Student: Which surface does this antibody Fv cover on its target, a hemerythrin domain-containing protein from Actinomycetes?

Target: NWTMGAYCESYCRLVTIHHTLEDTSMYPQLRRGDARLGPVLDRLTEEHHVIHDVLERVDAALVATVAEPTLVGDLQAAVDLLTDTLLSHLSYEERELVEPLARMSARF

Starting binder: VH: EVQLLESGPGLVKPSQTLSLTCTVSGGYSISSSRGWSWIRQHPGKGLEWIGYIDYSGSTNYNPSLKSRVAMSVDTSKNQFSLTLSSVTAADTAVYYCARVMFFVRSLSIWGQGTLVTVSS VL: DIQMTQSPSSLSASVGDRVTIACRASQSINVFVNWYQQKPGKAPKLLIYALIYLQSGVPSRFSGSGSGTDFTLTISSVRPEDFATYFCQQGDSYTLTFGQGTKVDIK

In silico complex, binder last:
């Protein structure tokens, strides 16, 4: 229903704020500290675009399911894609950035 | 590929109601998006947002136009519509319809625009 | 309503120049600034959503930056097809508002 749509919108806006902070602050700082991270950071930023596209697909499926409940299977598929995409993104980010972030924090 | 096309009379007399329809095509259902919008552009000037409507008929209008504006959705025709009552020459503009990307509230896809002239 | 103020109203540039266009919001809009390009006789086209993200098909010479209330659209090396009018727009509130536009002309 429409309450569920409002929660989805709020969540998607928070995800957008988080990614924008990474792309405008954390990632540039990491790149300045170690230029070899460039390809890793470029991939992470591209994955943010992909995540935004998947968020829109989830919302479209939600809206369609509110109008036609028999489409709940499509909504589940979109949510599964979002989950897989987010977990893959976070796993890659953690694997590649945890040590660089620790070094950056140690400088302070 | 999603396409939007505005239609309606190009000439409207003062004090009458301006009515426009936006047809969504390209295999895209109007009920697959939460936000559909009308925007106008006065000759030689900038853009003025009129309002948006979702597929369920929930609306949000520019406060400066709210008393004269109504929008509606017809899912069976894959269309959404605008009416603007009590028009004057100040309502002469190119009118655009557009798709709203809900979580950033950007206007991601635009129609080509249609000029509406309000004149005696 | 959140007012968006662009500067300059117009500018002239030569092919290859770096062009910057400023946009200021009357209150914080977080990251929810979007940018559009409009060529004469055509509908506006979304370039950038949510401060920095390029819409599909938009060349990488376009970039967005800023924070809170002060935002900038940059064209790193202007090309002939970039001479157009540019608008910022805030999507932080449900009442969408645009800047007044910046016309970029050939010098």

Tutor: A mostly helical face, mixing charged side chains with hydrophobic patches. Every structure and outcome here is a computational prediction, with no assay behind it. Numbering is sequential along each chain; HC and LC mark the binder's heavy and light chains, and unprefixed residues are the target's.

Student: LC D92, in CDR-L3, holds R13 by a salt bridge and a backbone hydrogen bond. Does LC D92→E reduce affinity?

Tutor: No, predicted affinity seems steady. Glutamate keeps both interactions, so its extra length apparently matters little. The starting design remains the current lead.

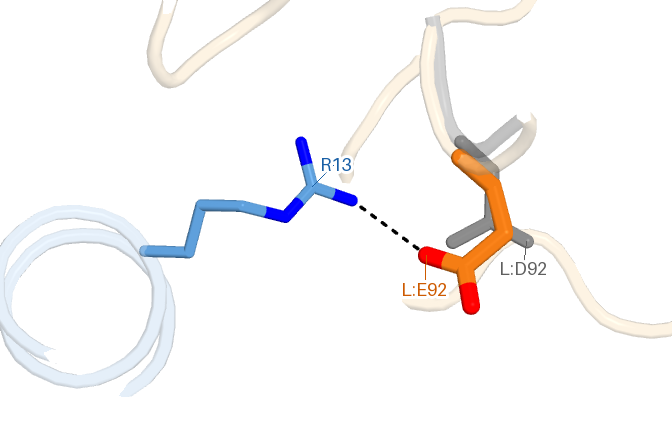
LC D92→E beside R13, with the old side chain gray, the new one orange and target residues blue. Only one of the repeated predictions is pictured each time, with dashes for its possible hydrogen bonds; only those that persist from model to model count as bonds in the text.

Student: In CDR-H3, HC M101 grazes E56 and HC F102 packs against E9, C12 and D59. How does HC M101→R with HC F102→R stack up against the current lead?

Tutor: Behind it in predicted binding. HC R101 pairs with E56 and HC R102 with E9 and D59, but HC R99 loses E56 and HC R34 loses G5. The newcomers may compete with existing arginines.

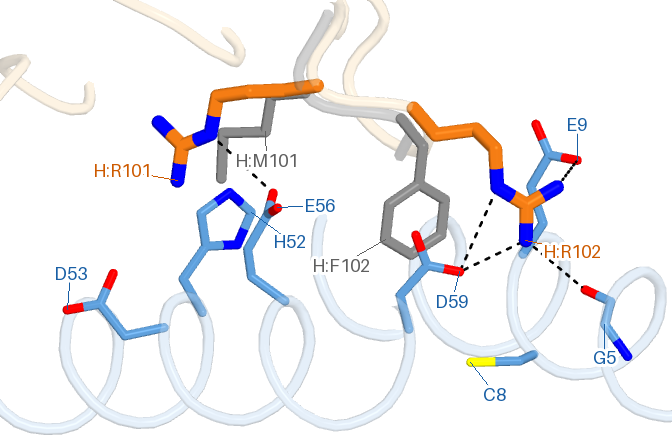
HC M101→R and HC F102→R near E9, E56 and D59.

Student: LC L51, in CDR-L2, rests on T20. Summarise the consequence of LC L51→R with LC D92→W.

Tutor: Reduced binding is predicted. Arginine hydrogen-bonds to T24, while tryptophan keeps only the backbone bond to R13, and LC Y49 stops packing on H52. Either mutation could be responsible.

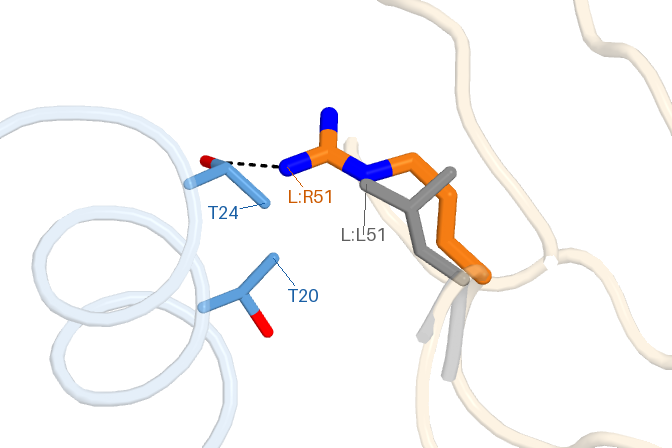
LC L51→R beside T20 and T24.

Student: Does LC L51→I, at that same T20 contact, reduce affinity?

Tutor: No, predicted affinity seems to increase, making this the current lead. Isoleucine only brushes T20, and HC R105 gains packing on R13 while other contacts lapse. These shifts don't clearly explain the gain.

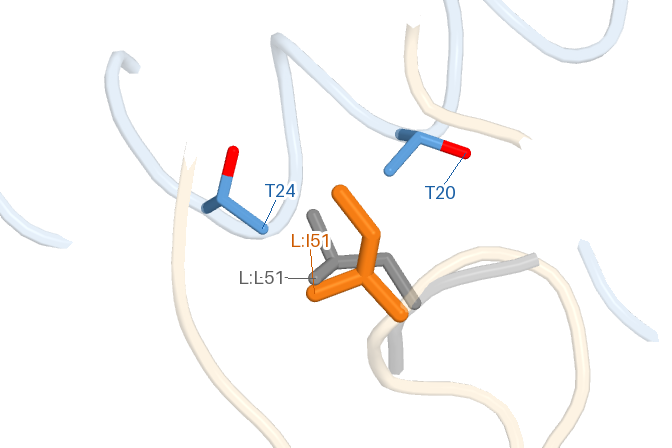
LC L51→I beside T20 and T24.

Student: HC S106, in CDR-H3, has no lasting target contact, and LC A50, in CDR-L2, skims T16 and T20. How does HC S106→A with LC A50→S compare?

Tutor: Ahead in modelled binding, so both carry forward. The new serine hydrogen-bonds to T20, and LC V31 gains packing on L21. That bond plausibly helps, though the alanine might contribute indirectly.

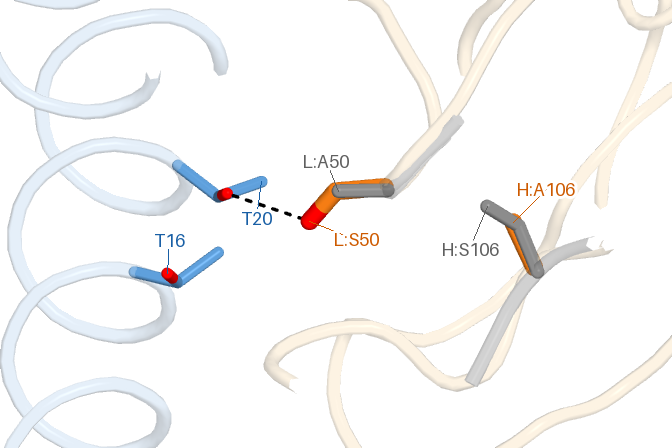
LC A50→S and HC S106→A, with T16 and T20.

Student: LC Y53, in CDR-L2, hydrogen-bonds to D23 and the backbone of H19 and T20, and packs against T20, D23, H49 and H52. What follows from LC Y53→F plus LC D92→E, beside R13?

Tutor: Greatly reduced predicted binding. Phenylalanine packs on H48 and H49 but makes none of those hydrogen bonds. Glutamate keeps the backbone bond to R13 and was neutral earlier, so the missing hydroxyl is the likelier cause.

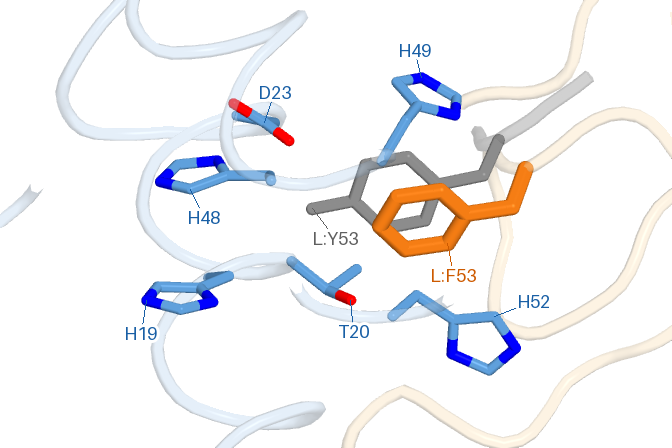
LC Y53→F among H19, T20, D23, H48, H49 and H52.

Student: HC F103, in CDR-H3, packs on C12, T16, H52 and E56, and LC S50 bonds to T20. Does HC F103→H with LC S50→A reduce affinity?

Tutor: Yes, computed affinity seems to decrease. Histidine adds hydrogen bonds to H52 and E56, but LC Y49 loses its bond to H52, and alanine cannot bond to T20. The new polar contacts apparently don't repay the losses.

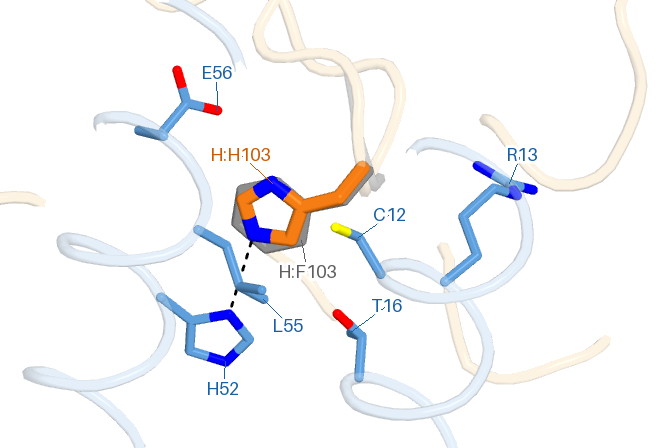
HC F103→H near C12, T16, H52, L55 and E56.

Student: HC S56, in CDR-H2, has no steady contact now, and LC D92 bonds to R13 through its backbone. How does HC S56→W with LC D92→Y stack up?

Tutor: Ahead in predicted binding, and it becomes the current lead. Tryptophan covers G5, V63 and V66, HC Y55 shifts from V66 to A67, and the new tyrosine keeps the backbone bond. Burying that hydrophobic patch probably helps, although neither mutation is tested alone.

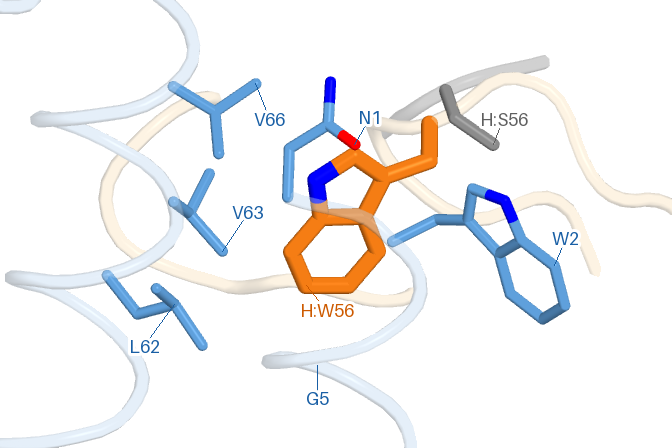
HC S56→W near G5, V63 and V66.

Student: HC S31, in CDR-H1, lightly touches A60 and V63. Summarise HC S31→W together with LC Y53→F, at the tyrosine bonded to D23.

Tutor: Sharply reduced predicted binding, with no reliable placement of the binder. Losing the hydroxyl is again a suspect, but tryptophan could also crowd the interface.

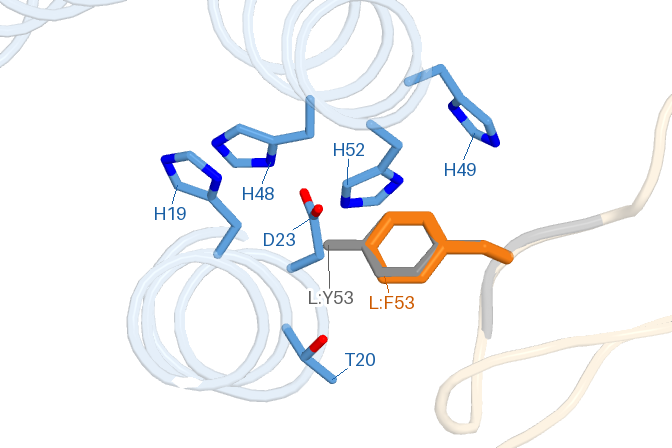
LC Y53→F near H19, T20 and D23, with the variant overlaid on the earlier design's pose.

Student: HC R34, in CDR-H1, forms salt bridges with E9 and D59 and bonds to G5's backbone. HC R105, in CDR-H3, pairs with E9 and packs on R13. Does HC R34→Q with HC R105→Q reduce affinity?

Tutor: Yes, predicted affinity seems to fall steeply, and the binding geometry is uncertain. Neutral glutamines cannot form salt bridges, which suggests this acidic patch needs positive partners.

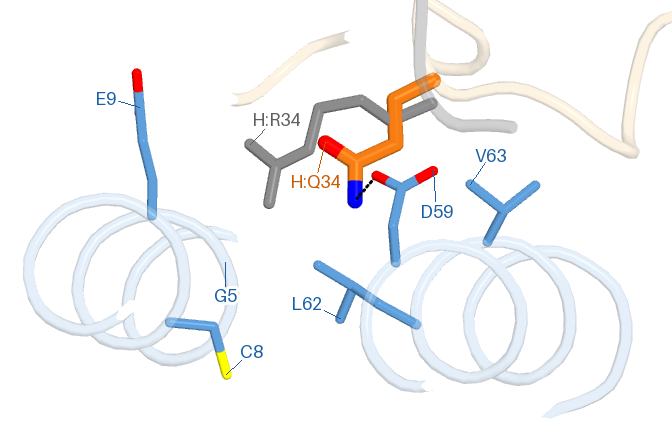
HC R34→Q near G5, E9 and D59.

Student: HC R105 pairs with E9 but also lies near the like-charged R13. How does HC R105→W alone compare?

Tutor: Behind the current lead in modelled binding. Tryptophan packs on E9 and hydrogen-bonds to it, but the salt bridge goes, as does HC F103's backbone bond to R13. Those losses seem to outweigh any relief from repulsion.

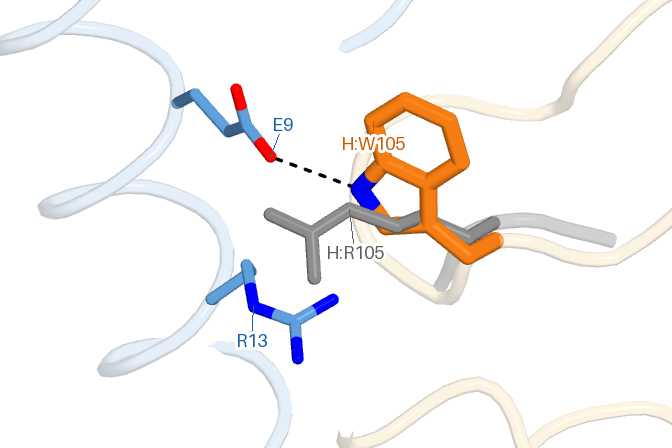
HC R105→W beside E9 and R13.

Student: LC V31, in CDR-L1, sits against I17, T20 and L21. What follows from LC V31→K with LC Y53→T, at the D23 contact?

Tutor: Much weaker predicted binding, without a trustworthy pose. Lysine brings charge to a largely hydrophobic patch, and threonine is probably too short to replace tyrosine. Either could account for it.

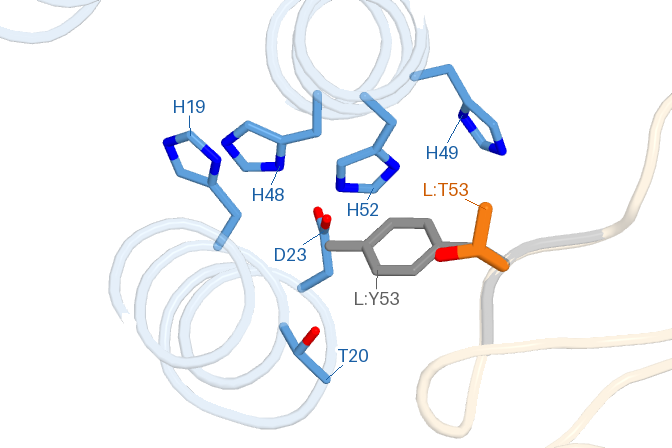
LC Y53→T near H19, T20 and D23, with the variant overlaid on the earlier design's pose.

Student: HC F102 now packs against E9, C12, L55, E56 and D59. Does HC F102→E reduce affinity?

Tutor: Yes, computed affinity seems to drop heavily. Glutamate retains packing only on E9, whose charge matches its own. Repulsion and lost packing probably both hurt.

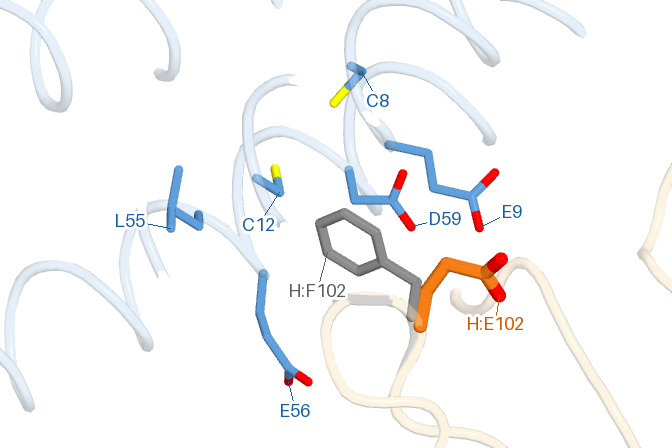
HC F102→E among E9, C12, L55, E56 and D59.

Student: LC N30, in CDR-L1, leans on I17, and LC S50 bonds to T20. How does LC N30→K with LC S50→G stack up?

Tutor: Far behind in predicted binding, with no dependable model of the complex. Glycine lacks the hydroxyl for T20, and lysine may suit I17 poorly, but their effects can't be separated.

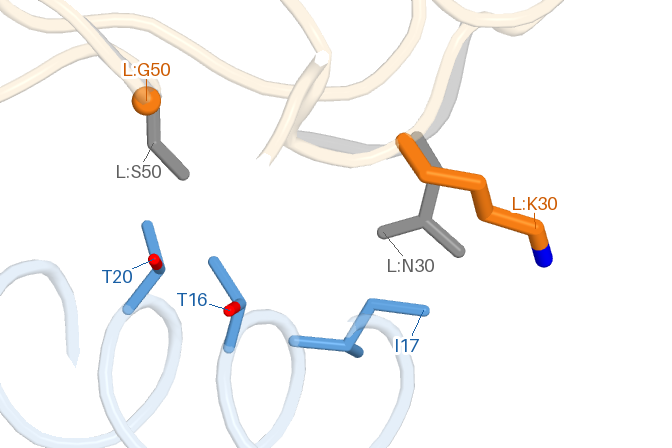
LC N30→K and LC S50→G near T16, I17 and T20, with the variant overlaid on the earlier design's pose.

Student: HC R34 spans G5, E9 and D59, while LC Y92's backbone bonds to R13. Summarise HC R34→K with LC Y92→E.

Tutor: Strongly reduced binding is expected. Lysine keeps the D59 salt bridge and touches V63, but loses E9 and G5; glutamate preserves the backbone bond. Arginine's broad guanidinium group may reach partners that lysine cannot, though removing the tyrosine could also cost something.

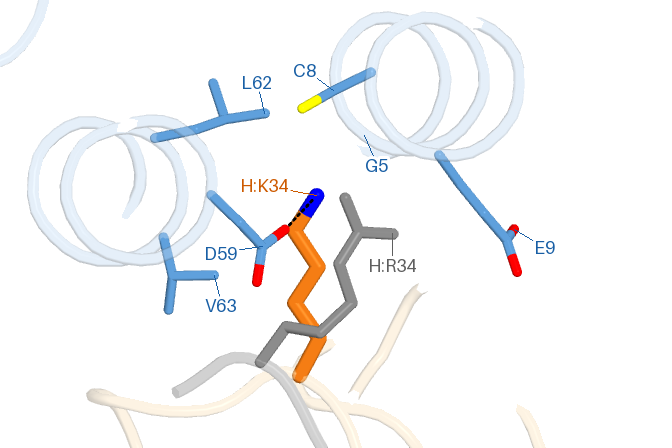
HC R34→K near G5, E9, D59 and V63.

Student: Does HC F102→R alone, replacing the ring that spans C12, L55 and the neighbouring acids, reduce affinity?

Tutor: Yes, predicted affinity seems to decrease greatly. Arginine forms salt bridges with E9 and D59, but the ring's packing disappears, and HC R34 trades G5 and E9 for E56. With both charges faring badly here, the site appears to prefer a hydrophobic ring.

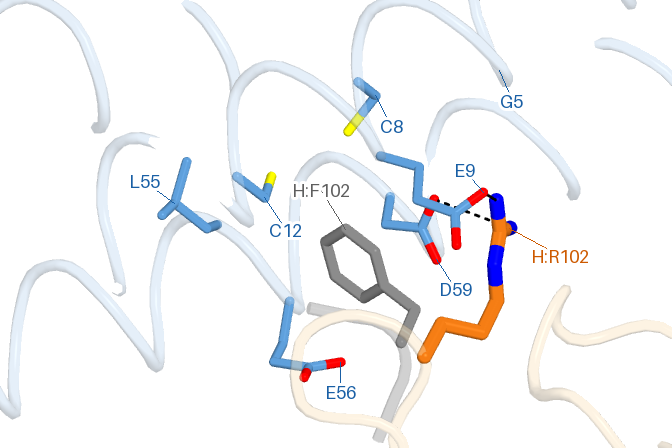
HC F102→R among E9, C12, L55, E56 and D59.

Student: Which design is best overall?

Tutor: The one carrying LC L51→I, LC A50→S, LC D92→Y, HC S106→A and HC S56→W. Its predicted binding is far better than the starting design's, with a confidently modelled interface.

Final binder: VH: EVQLLESGPGLVKPSQTLSLTCTVSGGYSISSSRGWSWIRQHPGKGLEWIGYIDYWGSTNYNPSLKSRVAMSVDTSKNQFSLTLSSVTAADTAVYYCARVMFFVRALSIWGQGTLVTVSS VL: DIQMTQSPSSLSASVGDRVTIACRASQSINVFVNWYQQKPGKAPKLLIYSIIYLQSGVPSRFSGSGSGTDFTLTISSVRPEDFATYFCQQGYSYTLTFGQGTKVDIK

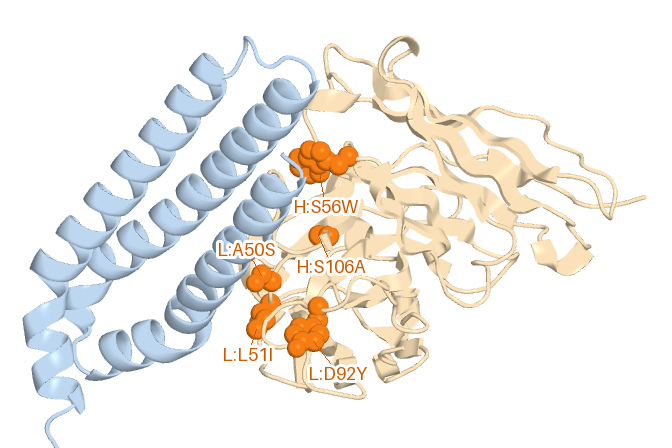
The whole final complex, with the target pale blue, the binder pale orange and side chains differing from the start as orange spheres.

Student: What does this target want from a binder?

Tutor: The predictions favor arginines at HC 34 and HC 105 facing the acidic patch around E9 and D59, with phenylalanines at HC 102 and HC 103 over C12 and L55. They favor tyrosine at LC 53, bonding to D23 and the neighbouring backbone, and isoleucine at LC 51 by T20 and T24. From paired mutations, they also support serine at LC 50 for T20 and tryptophan at HC 56 over V63 and V66. LC 92 keeps its backbone bond to R13 with varied side chains.

They argue against charge at HC 102, removing LC Y53's hydroxyl, replacing the arginines that meet E9 and, less certainly, lysines beside I17. Extra salt bridges look like a poor trade when they displace packing and established partners.